Interviewer: The target is an anti-anti-sigma factor from a Rhodospirillaceae bacterium.

Target sequence: MEYNTSKIADGLEVDLIGRLTFDEHTVCRQLIRELTEDDSNNKIINLSNLEFIDSAGLGLLLRIQDACSKAGQTLSLRVLSDGQVQKMLQVARFDQLVPYV

Starting nanobody, numbered sequentially along the chain: QVQLVESGGGLVQAGGSLRLSCAVSGRSSALQTMGWFRQAPGKEREFVAGINLDDGITYVADSAKGRFTISRDNAKNSVYLQMDSLKPEDTALYYCAADYLPFGPGGYRASEWDYWGQGTQVTVSS

Folding the sequences together gives this model.
Amino acid sequence: MEYNTSKIADGLEVDLIGRLTFDEHTVCRQLIRELTEDDSNNKIINLSNLEFIDSAGLGLLLRIQDACSKAGQTLSLRVLSDGQVQKMLQVARFDQLVPYV
Amino acid sequence: QVQLVESGGGLVQAGGSLRLSCAVSGRSSALQTMGWFRQAPGKEREFVAGINLDDGITYVADSAKGRFTISRDNAKNSVYLQMDSLKPEDTALYYCAADYLPFGPGGYRASEWDYWGQGTQVTVSS
Repeated sequence: MEYNTSKIADGLEVDLIGRLTFDEHTVCRQLIRELTEDDSNNKIINLSNLEFIDSAGLGLLLRIQDACSKAGQTLSLRVLSDGQVQKMLQVARFDQLVPYV
Repeated sequence: QVQLVESGGGLVQAGGSLRLSCAVSGRSSALQTMGWFRQAPGKEREFVAGINLDDGITYVADSAKGRFTISRDNAKNSVYLQMDSLKPEDTALYYCAADYLPFGPGGYRASEWDYWGQGTQVTVSS
């Protein structure tokens, strides 16, 4: 998995690219460091370019949210209305766990 | 930035005890795991002990089991390594380490930890 970051008003948006699975621990550590060391309060993970996510990947999203929350930051997801990633999030009722924008 | 500063190292006779401290500062609230590694001359860093900061569950390497205890003090934002029944083989540079993810299957490897202190020397004389 790769990611790109961009500044937004009082925030940082991260665009995830590829697959978010069990194998992505190293990339997730880098992401948590970047998000929590950035002073802005508003953090968005954009899933629009993510091709695949599994249950381990959902767990990693929850860890990123927990890290942001402990740093006093608000994490939200940008989710497409269709596709494998949207359907996986829907089955897990992930909107009850992490706010969507 | 997260900063880790070790203290409490020194020279001790075999059978003696030392207590290492790791003070955590900076943007440390997102940390999930802290631990201790050690490195003897000519060897790789090896895991000694780890603690999950949320639930307090600890992990101790077989070489240190029953002799070393890891603990934390949230009020002082510090993690400790109590080392009892010290042996000359325990002589090493001891590093505090921290990570954003819970201790998992790879946690015994130094490459799975993001933040490191500068180390404190422990020397055990025979």

Designer: All structures and binding outcomes here are computed, not measured.

Interviewer: Which better describes the P102E variant, a stronger predicted binder than the starting design or a weaker one?

Designer: A stronger one, and it becomes the current lead. The CDR3 proline rests against target R63, whereas the glutamate has no lasting contact. However, the backbones of binder A30 and Y100 gain hydrogen bonds to R63, so removing the rigid proline may let the loops settle around that arginine.

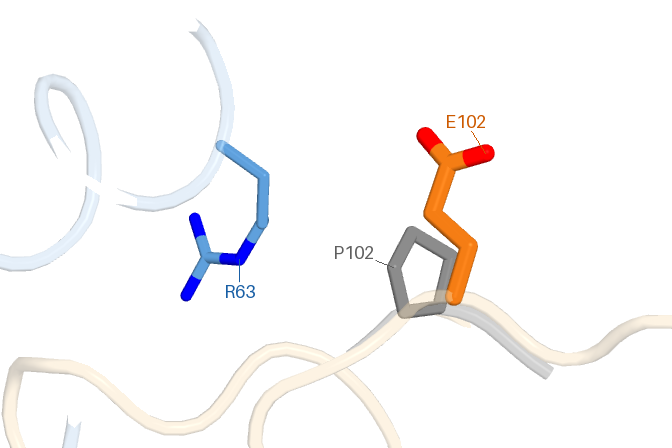
P102E near target R63, with the old side chain gray, the new one orange and target residues blue. Here and below, any dashes link polar atoms that lie close in one sampled model; only those that persist from model to model count as bonds in the text.

Interviewer: Is Y100W predicted to enhance binding?

Designer: No, it sharply reduces it. This CDR3 tyrosine lies against target I32 and R33, and its backbone bonds to R63. Tryptophan leaves the complex without a reliable pose, perhaps because the larger ring cannot fit the same space.

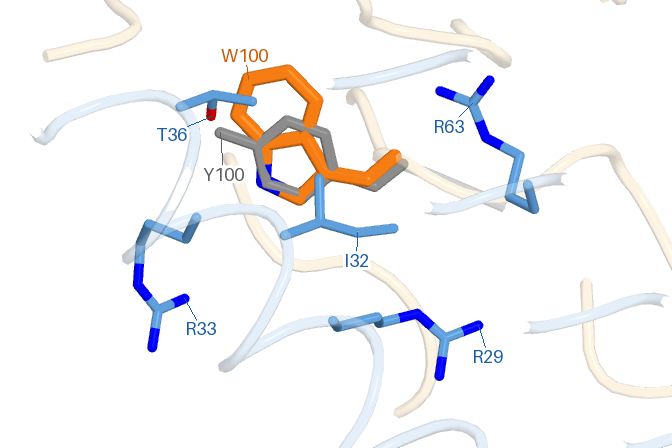
Y100W laid onto the earlier design's pose, with target R29, I32, R33, T36 and R63.

Interviewer: What happens to predicted binding if we go with S111E?

Designer: It is roughly unchanged, so serine stays. Neither side chain at this CDR3 position holds a contact with the target, and the added charge apparently finds no partner.

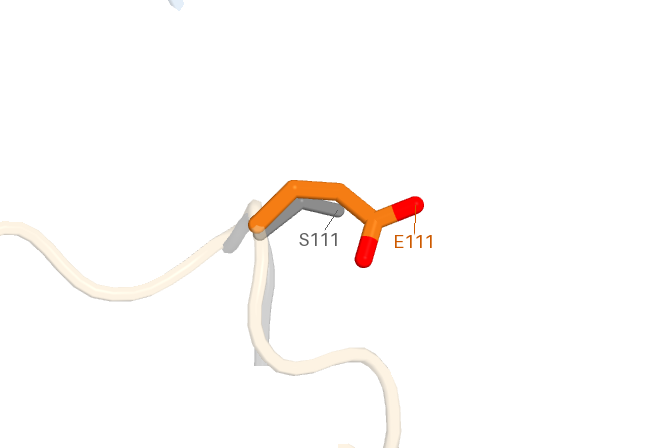
S111E, with no target residue close enough to draw.

Interviewer: Do L31Y, D54E and Y115G together make a stronger or a weaker predicted binder than the current lead?

Designer: A weaker one, and none is kept. In CDR1, position 31 trades a glancing contact with target R63 for one with R33. In CDR2, E54 preserves the salt bridge to target K70, while in CDR3, G115 loses the tyrosine's hydrogen bond to target E37.

Elsewhere, binder Q32 gains a hydrogen bond to K70 and E102 a salt bridge to R63, but the backbone bonds to R63 disappear, as does binder L101's contact with target R29. No single substitution can be blamed.

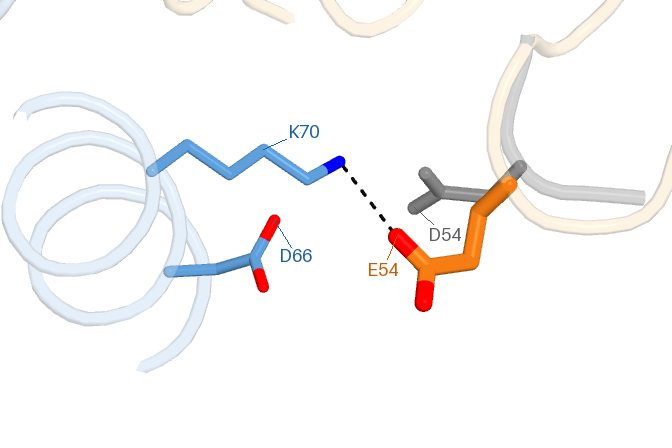
D54E with target D66 and K70.

Interviewer: Does D54Y enhance binding in the model?

Designer: No, it greatly reduces it, and no dependable pose emerges. The binder's aspartate pairs with target K70, despite sitting near the like-charged D66. Tyrosine removes the charge and adds bulk, and either could be the problem.

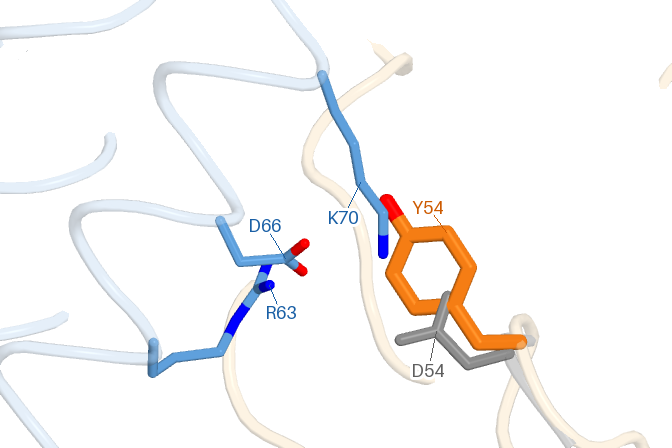
D54Y laid onto the earlier design's pose, with target R63, D66 and K70.

Interviewer: What happens to computed binding with Q32A?

Designer: It improves, making this the current lead. The CDR1 glutamine hydrogen-bonds to target R63 and presses against it, while alanine only grazes it. The binder's framework residue Q1 also gains a backbone hydrogen bond to target E37. A smaller side chain may give the binder room to seat better, even at the cost of a hydrogen bond.

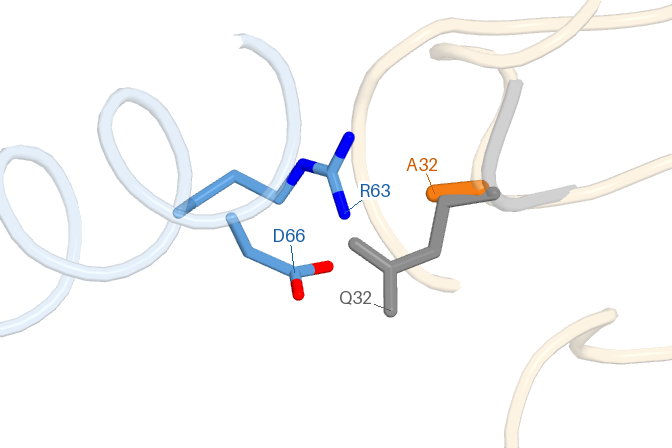
Q32A with target R63 and D66.

Interviewer: Is the D54M variant expected to be a stronger binder or a weaker one?

Designer: A much weaker one, with no trustworthy pose. Methionine is flexible and slimmer than tyrosine, but it cannot form a salt bridge with target K70 either. That points toward lost charge as the shared problem.

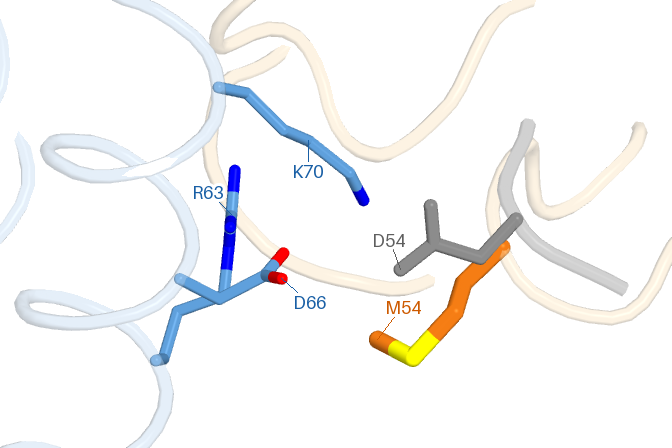
D54M with target R63, D66 and K70.

Interviewer: Does L101H enhance predicted binding?

Designer: No, it reduces it severely. The CDR3 leucine nestles against target H25 and R29, and with histidine the model cannot place the binder with confidence. A flat, polar ring may be a poor replacement for a branched hydrocarbon here.

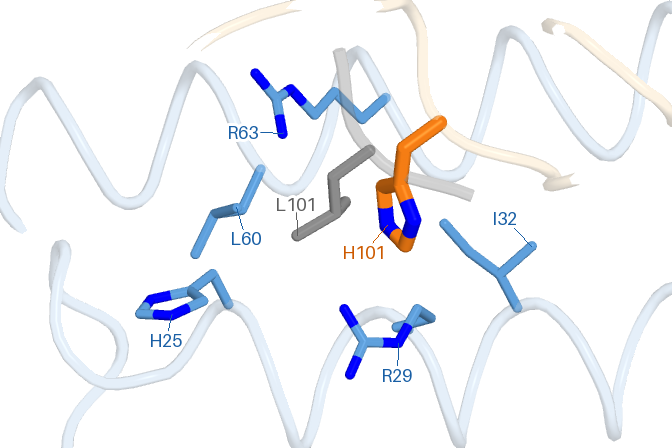
L101H with target H25, R29, I32, L60 and R63.

Interviewer: What happens in the model if we combine S29N, L101F and Y115I?

Designer: Binding gets weaker, so the current lead stands. In CDR1, binder S29 hydrogen-bonds to the backbone of target K70, which asparagine merely brushes. Binder F101 keeps target H25 and R29 and also reaches C28, L60 and R63. Binder I115 loses the tyrosine's light contact with target R33 and E37. Binder D114 gains a salt bridge to R33, while Q1 loses its bond to E37. These effects cannot be separated in this variant.

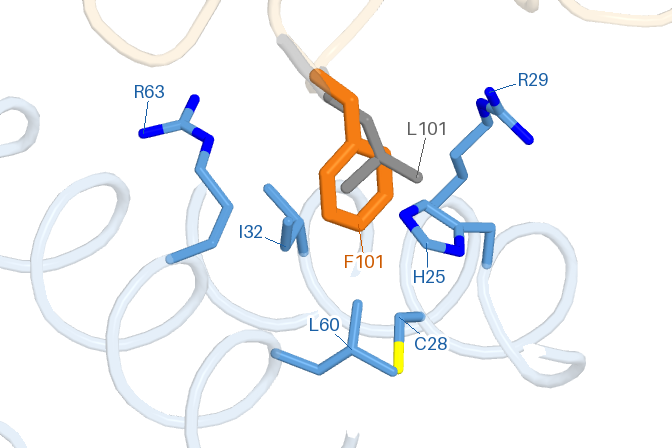
L101F with target H25, C28, R29, I32, L60 and R63.

Interviewer: Does D114M give a stronger or a weaker predicted binder?

Designer: A stronger one, and it is now the current lead. The CDR3 aspartate lies against target R29 without a salt bridge, whereas methionine stretches across R29, Q30 and R33. Arginine and glutamine have hydrocarbon stems behind their polar tips, and covering those probably pays better than an unpaired charge.

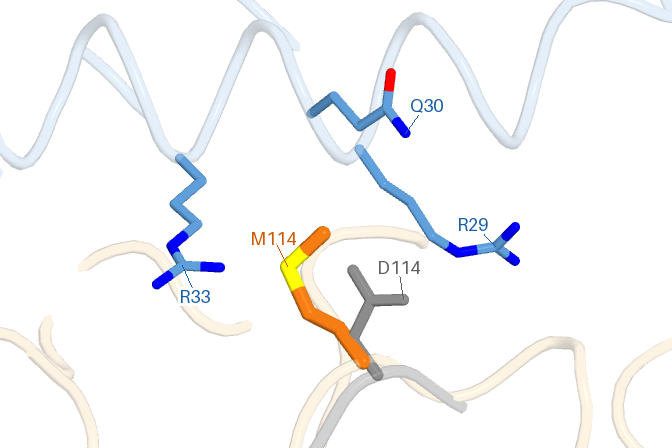
D114M with target R29, Q30 and R33.

Interviewer: Is D99E expected to enhance binding?

Designer: No, it reduces it, so aspartate remains. Both acids at this CDR3 position lean on target R29 and form a salt bridge with it, so the contacts do not explain the loss. The longer chain might make the same pairing with more strain.

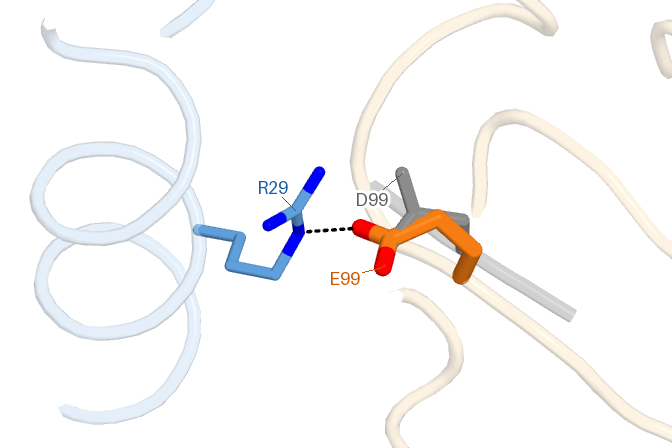
D99E with target R29.

Interviewer: What happens to modelled binding with I57T?

Designer: Nothing really, and the substitution is not kept. This CDR2 position has no persistent contact with the target as either isoleucine or threonine, which fits the flat result.

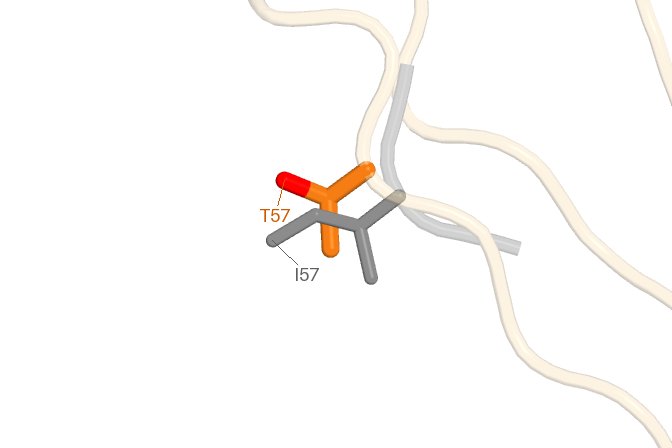
I57T, with no target residue near enough to draw.

Interviewer: With S29A, N52D and W113Y together, is the predicted binder stronger or weaker?

Designer: Stronger, and all three carry into the current lead. Binder A29 gives up the serine's hydrogen bond to the backbone of target K70 and only skims that residue. Position 52 in CDR2 and position 113 in CDR3 have no stable target contact before or after. Binder D54, though, gains a salt bridge to target R63 alongside the one to K70. That may account for the gain, but we cannot tell which substitution brings it about.

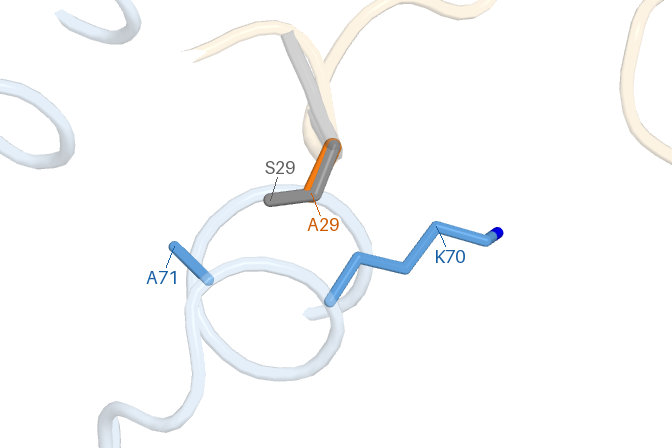
S29A with target K70 and A71.

Interviewer: Does D54W enhance computed binding?

Designer: No, it reduces it by a wide margin. Tryptophan can lie against target K70, but the salt bridges to both R63 and K70 are gone. As with tyrosine and methionine, losing the acid seems to cost far more than escaping target D66's like charge gains.

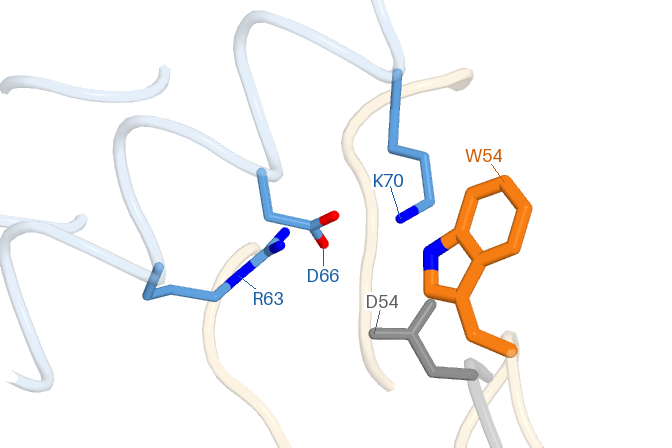
D54W with target R63, D66 and K70.

Interviewer: What happens to predicted binding if we go with L101F alone?

Designer: It gets weaker. Phenylalanine again extends beyond the leucine's partners, target H25 and R29, to C28, L60 and R63, but binder D54 loses its salt bridge to R63. The ring may disturb that arginine. Touching more of the target does not guarantee a better design.

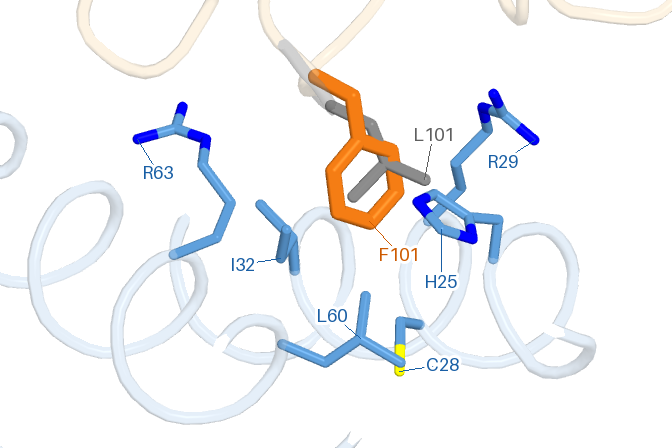
L101F with target H25, C28, R29, I32, L60 and R63.

Interviewer: Is the M114D variant a stronger or a weaker predicted binder than the current lead?

Designer: A far weaker one, so methionine stays. Restoring aspartate keeps the contact with target R29 but gives up Q30 and R33. This supports the inference that position 114 benefits from a long, nonpolar side chain.

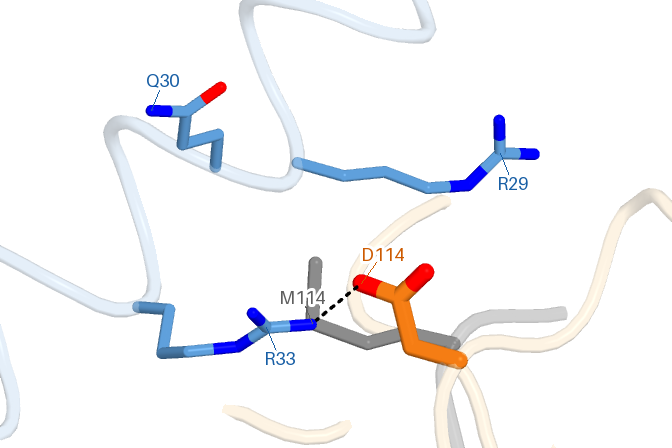
M114D with target R29, Q30 and R33.

Interviewer: Which design comes out best overall?

Designer: The one carrying S29A, Q32A, N52D, P102E, W113Y and D114M. It is predicted to bind far better than the starting nanobody, and its interface is modelled with confidence.

Final sequence: QVQLVESGGGLVQAGGSLRLSCAVSGRSAALATMGWFRQAPGKEREFVAGIDLDDGITYVADSAKGRFTISRDNAKNSVYLQMDSLKPEDTALYYCAADYLEFGPGGYRASEYMYWGQGTQVTVSS

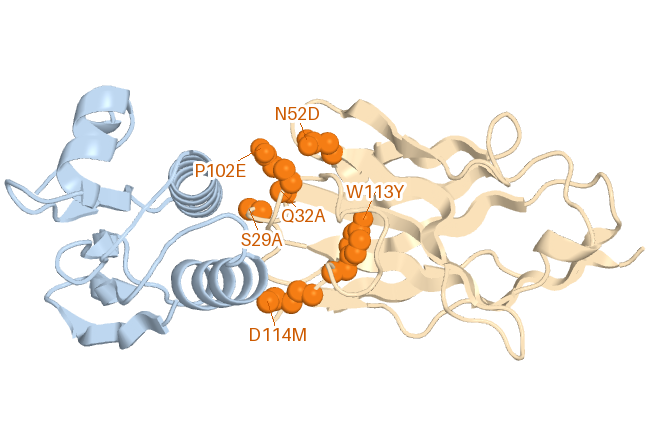
The whole final complex, with the target pale blue, the binder pale orange and side chains that differ from the start as orange spheres.

Interviewer: What does this target want from a binder?

Designer: The predictions favor short acids and well-fitted nonpolar side chains against a helical surface rich in positive charge. Binder D54 pairs with target R63 and K70, and binder D99 and E112 pair with target R29. For packing, they favor tyrosine at binder 100 against target I32 and R33, leucine at 101 against H25 and R29, and methionine at 114 across R29, Q30 and R33.

Alanine at binder 32 and glutamate in place of proline at 102 are also favored, possibly because they leave room around target R63, which bonds to the backbones of binder A30 and Y100. Binder Q1 and R27 hold target E37, and R27 also pairs with D39, though neither binder position is varied here.

The predictions argue against large uncharged residues at binder 54, glutamate at 99, tryptophan at 100, histidine or phenylalanine at 101, and aspartate at 114. An acid is not automatically useful near an arginine: on this target, reach and fit appear to matter as much as charge.